Redesigning a minibinder against a family 43 glycosylhydrolase

The target was a family 43 glycosylhydrolase from Paenibacillaceae: MELIQTTRLSLIDEGKRKIIWSPEPGGRYSHHLWAPEIHFLNGKWYIYYTANDGGGDDSRRICVLENESPNPMDGDWVWKGALGTPVPGLDGTVLKLSAQFYFLYAGYGHFPDYGSAIYIIRMSNPYTLTGDHVLLTAPTFSWEKQGGMAINEGPVMLHRNGRVFLIFSASTTWTEDYALGMLTRMKKMIQC

The starting binder was: GKRTIIVIKAKSNDDDDDVVVVVVVLVWEDDDGEIKYQLVDKFKTKANEEELKKEFKKAEKLLQ

Structure prediction before any mutation:
Amino acid sequence: MELIQTTRLSLIDEGKRKIIWSPEPGGRYSHHLWAPEIHFLNGKWYIYYTANDGGGDDSRRICVLENESPNPMDGDWVWKGALGTPVPGLDGTVLKLSAQFYFLYAGYGHFPDYGSAIYIIRMSNPYTLTGDHVLLTAPTFSWEKQGGMAINEGPVMLHRNGRVFLIFSASTTWTEDYALGMLTRMKKMIQC
Amino acid sequence: GKRTIIVIKAKSNDDDDDVVVVVVVLVWEDDDGEIKYQLVDKFKTKANEEELKKEFKKAEKLLQ
Repeated sequence: MELIQTTRLSLIDEGKRKIIWSPEPGGRYSHHLWAPEIHFLNGKWYIYYTANDGGGDDSRRICVLENESPNPMDGDWVWKGALGTPVPGLDGTVLKLSAQFYFLYAGYGHFPDYGSAIYIIRMSNPYTLTGDHVLLTAPTFSWEKQGGMAINEGPVMLHRNGRVFLIFSASTTWTEDYALGMLTRMKKMIQC
Repeated sequence: GKRTIIVIKAKSNDDDDDVVVVVVVLVWEDDDGEIKYQLVDKFKTKANEEELKKEFKKAEKLLQ
């Protein structure tokens, strides 16, 4: 995994470059590196990414890198481990409500009945989960089941007009039946 | 405030093709000195310069 810093994308070839992470060859988290997200939380940079062992969905976990430098091109990126999600999952993102962090991810909590569903779980810090996860949405509508596979994945949080919206993918991305689902959350997500 | 662009580039090992996942993020400090960041673009493509340049050109328009 490499970071590149530039002032303009047209100058990307002249950008400062840093290799921040390389997985151990043949390691538990060495394959299917997906969906990196970067967040600045509690004065530090965090990268969340999905990885597995080269097997199936049951080996998927979300891993965390941390950097204490305010500049992500400086300091050291430290691997903090895989998040302790109750089930295998992918596509992690972070929601901040007041002074509390929550982790949202696409989890396999009801496999094989359907594919991934969106869960939320409390964070005690940016690399540690606490308590149990809560099901936010599952692929139960007919439009979510198009393409022969029932999934909810790719959660994105939108803050607008004092409301928090969850936007997510409701079908497989490799079919023509791909659809977008949206949930409105008001105050109930603060209790999670 | 001063702004910079951070690009995350990761090799995906999910097929025989050299595939990269790329995330483009704008980073700045607000008037209070607080670090802010915003996702600009996210894409997955074959690891060749021609395809990467096409995607970066699209992302540059989002920054304008």

Every structure and binding outcome here was predicted by computer rather than measured.

1. If the binder was given asparagine 13 to threonine, valine 21 to phenylalanine, valine 23 to threonine and phenylalanine 56 to tyrosine, it was predicted to bind better. Phe21 traded the target's Pro36 for its Trp34 and Ala35, while Thr23 stayed against Pro36 and added a hydrogen bond to its backbone. Thr13 lost its contacts, and Tyr56 kept the same partners. The ring at 21 and hydroxyl at 23 plausibly helped, though neither was tested alone. This mutant became the current lead.

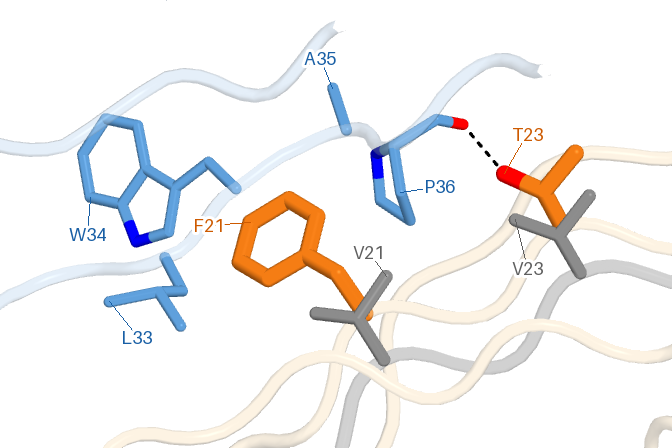
Valine 21 to phenylalanine and valine 23 to threonine beside target Trp34, Ala35 and Pro36, with old side chains gray, new ones orange and target residues blue. These views use one predicted model apiece and draw its polar contacts as dashes; only those that persist from model to model count as bonds in the text.

2. With alanine 10 to leucine, serine 12 to alanine and leucine 39 to tyrosine, the binder was expected to bind about as tightly. Leu10 also reached the target's Trp34 and Tyr49, and Tyr39 bonded to its Ile38 backbone, but Ala12 lost a hydrogen bond to target Ser30. Gains and losses may have cancelled. Only improvements were carried forward, so the lead stayed.

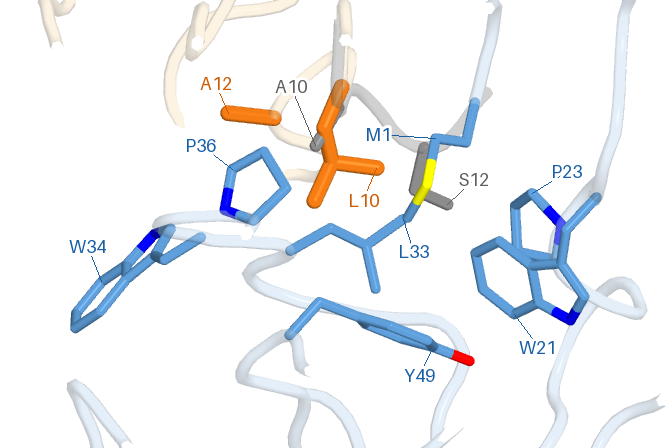
Alanine 10 to leucine and serine 12 to alanine, near target Leu33, Trp34 and Tyr49.

3. Applied to the current lead, isoleucine 5 to valine, lysine 9 to glutamine and glutamate 60 to leucine were predicted to be neutral for binding. A salt bridge to target Glu2 disappeared, as did hydrogen bonds to target Leu9 and Ser10. Val5 and Gln9 still paired backbone to backbone with the target's first strand, which perhaps mattered more.

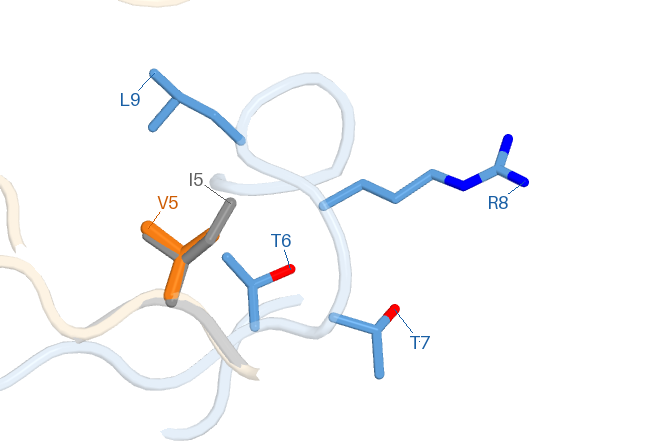
Isoleucine 5 to valine, beside target Thr6, Arg8 and Leu9.

4. Given isoleucine 5 to alanine, lysine 9 to proline, isoleucine 35 to leucine and tyrosine 37 to phenylalanine, the mutant was expected to fall far short of the current lead. Proline has no amide hydrogen to donate, and the backbone pairing with target Glu2 vanished. Ala5 lost its packing, Leu35 left target Phe40, and Phe37 lost the hydrogen bond to target His39. The disrupted strand pairing was a likely contributor.

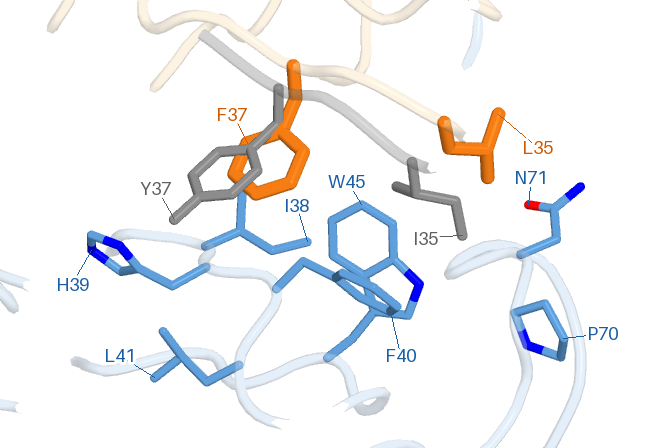
Tyrosine 37 to phenylalanine and isoleucine 35 to leucine, near target His39, Phe40 and Trp45.

5. Engineered into the current lead, isoleucine 5 to glutamine, lysine 42 to arginine and lysine 53 to tyrosine loosened predicted binding. Gln5 gained hydrogen bonds but stopped touching target Arg8. Arg42 kept the salt bridge to target Glu37 but left target Ala35, and Tyr53 gave up the bridge to target Asp13. The new polar contacts apparently did not repay those losses.

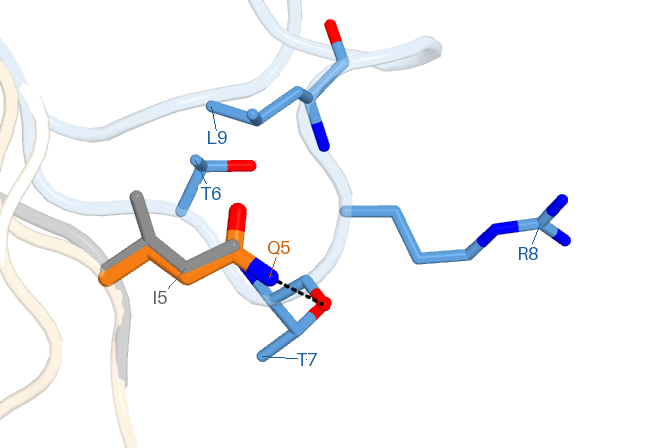
Isoleucine 5 to glutamine, alongside target Thr6 through Leu9.

6. When valine 24 to alanine, isoleucine 35 to arginine, tyrosine 37 to arginine and glutamate 60 to histidine were introduced, modelled binding weakened. The arginines found polar partners, but Arg37 abandoned the target's Phe40 and Trp45. Binder positions 24, 56, 60 and 63 all lost their grip on target Leu9. Uncovering these hydrophobic side chains probably outweighed the new bonds.

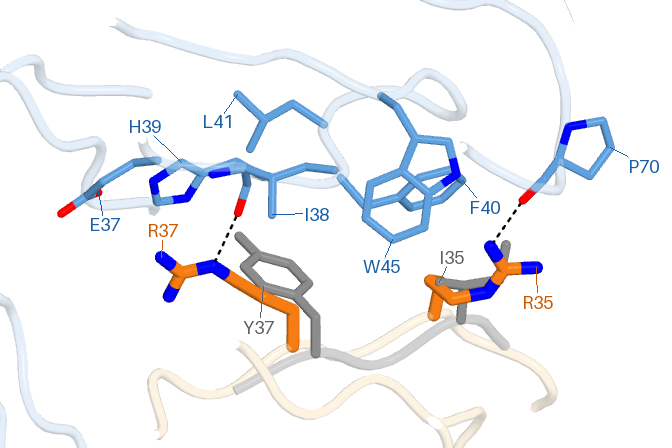
Tyrosine 37 to arginine and isoleucine 35 to arginine, near target Glu37, Phe40 and Trp45.

7. If the lead received alanine 10 to isoleucine, aspartate 17 to histidine, glutamate 49 to histidine and lysine 53 to asparagine, it was predicted to bind much as before. Ile10 met the same residues as alanine, and His17 made no lasting contact. At target Asp13, His49 replaced a like charge with a hydrogen bond while Asn53 dropped a salt bridge, possibly an even trade.

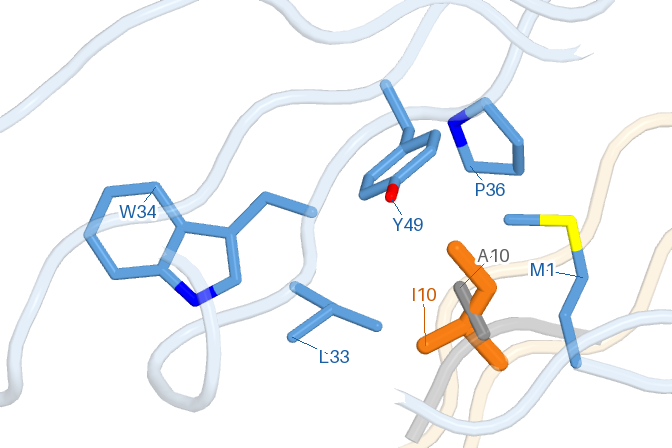
Alanine 10 to isoleucine, among target Met1, Leu33 and Pro36.

8. With isoleucine 6 to valine, phenylalanine 21 to tryptophan, tyrosine 37 to methionine and lysine 42 to valine, the binder was expected to bind far less tightly. The shorter Val6 no longer reached the target's Gln5, Pro72 and Met73. Met37 lost the hydrogen bond to target His39, and Val42 the salt bridge to target Glu37. Trp21 kept its predecessor's partners, so the contacts pointed mainly to the other changes.

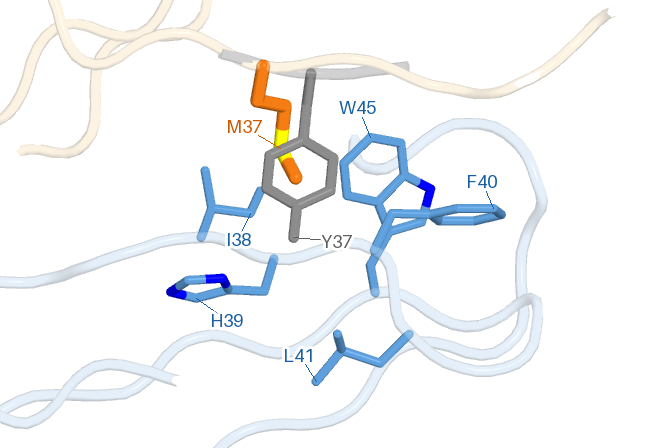
Tyrosine 37 to methionine, beside target His39, Phe40 and Trp45.

9. Applied together, aspartate 15 to glutamate, valine 24 to leucine and lysine 53 to arginine were predicted to have little effect on binding. Leu24 still covered target Leu9, and Arg53 still paired with target Asp13. In the binder's loop, Glu15 largely let go of target His31 and His32, suggesting those contacts were dispensable.

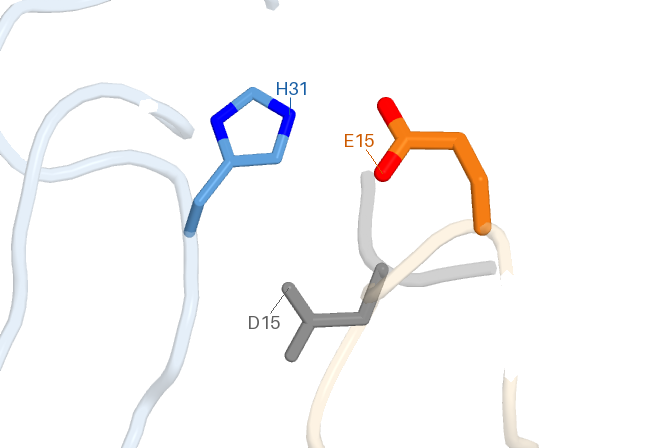
Aspartate 15 to glutamate near target His31, with the old binder laid onto the new pose.

10. Given aspartate 14 to asparagine, valine 25 to serine, lysine 53 to asparagine and tyrosine 56 to phenylalanine, the mutant was expected to roughly equal the current lead. Asn14 stayed against target Ser30 and His31, and Phe56 against target Leu9 and Ile12, while Ser25 only grazed target Ile38. The salt bridge to target Asp13 was again lost without evident cost.

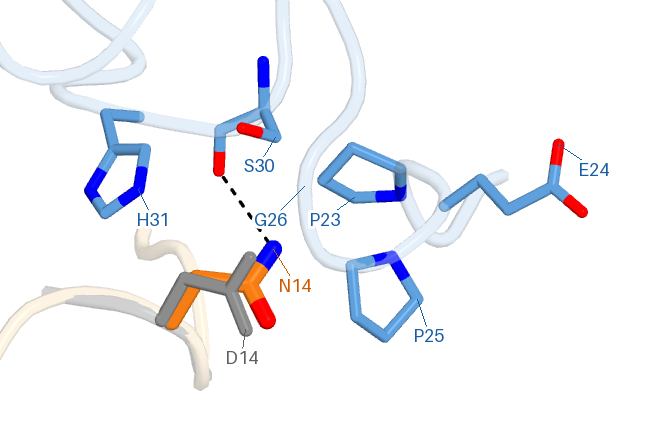
Aspartate 14 to asparagine, near target Gly26, Ser30 and His31.

11. Built into the current lead, alanine 10 to valine, lysine 11 to valine and threonine 23 to phenylalanine preserved predicted binding. Val10 kept alanine's partners, and Val11 had no stable contact. Phe23 lost the hydrogen bond to target Pro36 but spread onto target Glu37 and Ile38, which may have compensated.

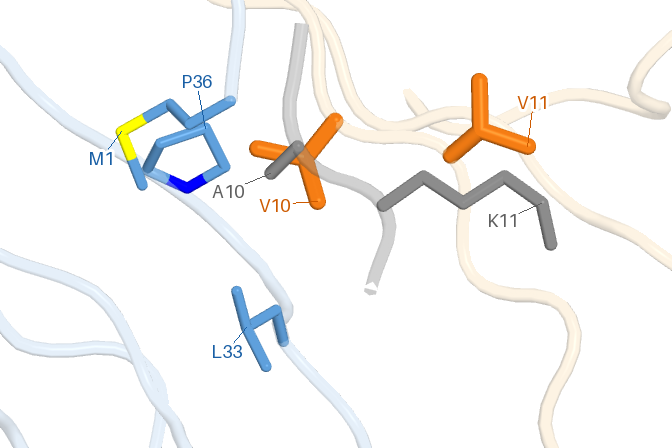
Alanine 10 to valine and lysine 11 to valine, near target Met1, Leu33 and Pro36.

12. When phenylalanine 21 to isoleucine, threonine 23 to valine and leucine 63 to isoleucine were introduced, computed binding weakened. Ile21 exchanged target Ala35 for Pro36, Val23 lacked the hydroxyl to bond with that proline's backbone, and Ile63 still touched target Leu9. This partly undid the first mutant, supporting a role for the Phe21 and Thr23 pair.

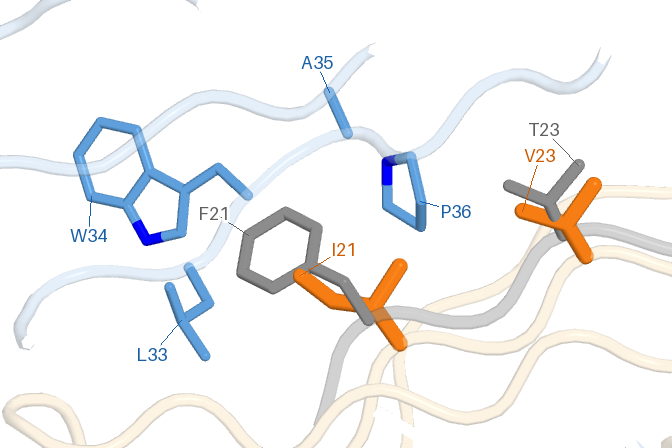
Phenylalanine 21 to isoleucine and threonine 23 to valine, beside target Trp34, Ala35 and Pro36.

13. If the lead was given phenylalanine 21 to methionine, tyrosine 56 to phenylalanine and alanine 59 to phenylalanine, it was predicted to bind far worse. Met21 held target Trp34 but lost Ala35, while Phe59 settled against target Leu9. Phe56 had been tolerated earlier, so the missing ring at 21 or crowding at 59 seemed likelier causes. The contacts did not explain so large a drop.

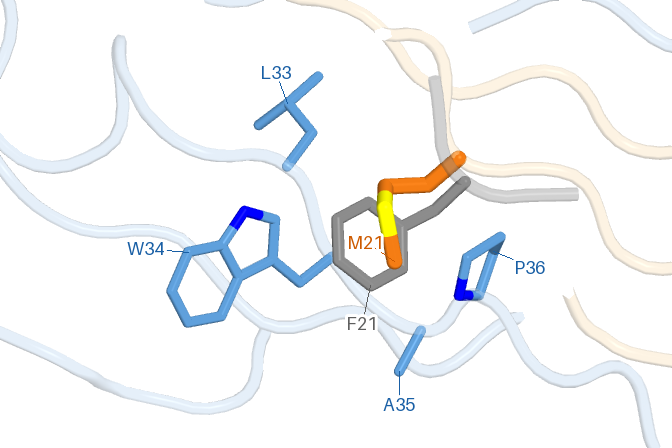
Phenylalanine 21 to methionine, beside target Trp34 and Ala35.

14. With serine 12 to histidine, glutamate 49 to lysine and glutamate 60 to aspartate, the binder was expected to hold on about as tightly. His12 lay along target His32 through Trp34, and Lys49 removed a like charge near target Asp13. The shorter Asp60 lost its hydrogen bonds to the target backbone, perhaps offsetting those gains.

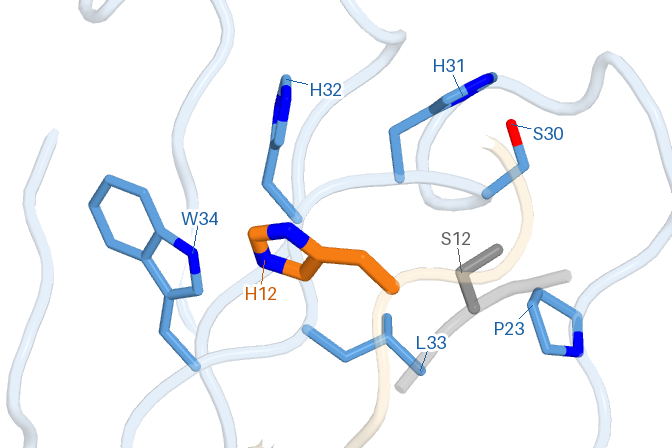
Serine 12 to histidine, near target His32, Leu33 and Trp34.

15. Applied to the current lead, isoleucine 5 to phenylalanine, valine 7 to serine, aspartate 14 to glutamate and phenylalanine 21 to methionine were predicted to be severely detrimental to binding. No reliable bound structure emerged, so the new contacts were unknown. Ile5 and Val7 had sat in the binder's pairing strand, the latter against target Ile4 and Ile12, and a bulky ring and a small polar group may have unsettled it.

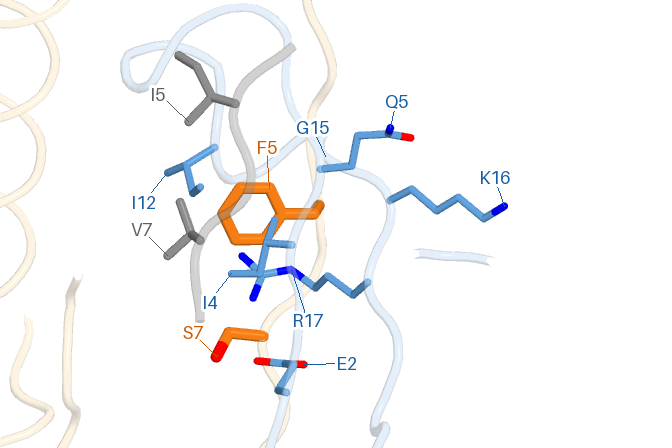
Isoleucine 5 to phenylalanine and valine 7 to serine near target Ile4 and Ile12, with the mutant laid onto the earlier design's pose.

16. Given alanine 10 to valine, serine 12 to threonine and aspartate 17 to lysine, the mutant was expected to surpass the current lead in binding. Thr12 moved its hydrogen bond from target Ser30 to the backbone of Leu33 and rested against that residue, while binder Thr13 and Asp14 engaged target Trp34. Val10 kept the same partners, and Lys17 had no steady one. Valine and threonine favor strands and may have steadied this stretch, though no change was isolated. All three were kept.

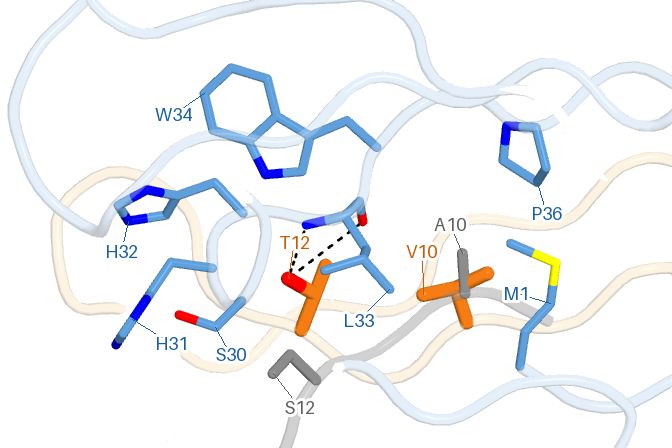
Alanine 10 to valine and serine 12 to threonine, near target Met1, Leu33 and Trp34.

The best design combined mutants 1 and 16, and was predicted to bind far better than the start, with a confidently modelled interface: GKRTIIVIKVKTTDDDKDVVFVTVVLVWEDDDGEIKYQLVDKFKTKANEEELKKEYKKAEKLLQ

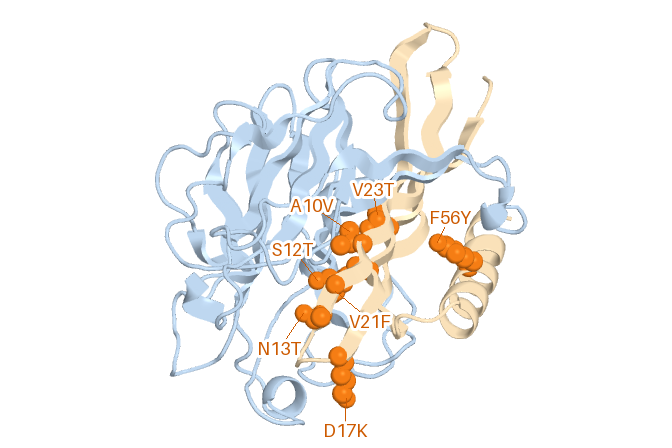
The final complex, with the target pale blue, the binder pale orange and side chains that differ from the start as orange spheres.

So what did this target want? The predictions favored a binder strand pairing through positions 5, 7 and 9 with the target's Thr6, Ile4 and Glu2, with branched hydrophobic side chains at 5 through 8. Along target Leu33 to Pro36, they favored binder Val10 with Thr12, and Phe21 with Thr23. The best design also kept Ile35 and Tyr37 against target Phe40 and Trp45, Lys42 paired with target Glu37, and positions 24, 56, 60 and 63 around target Leu9.

Since changes always came in groups, the warnings were tentative. The predictions disfavored proline in the pairing strand, trimming position 6, replacing binder Phe21 or Tyr37, and trading hydrophobic cover for extra polar bonds. Salt bridges from binder positions 9 and 53 appeared optional.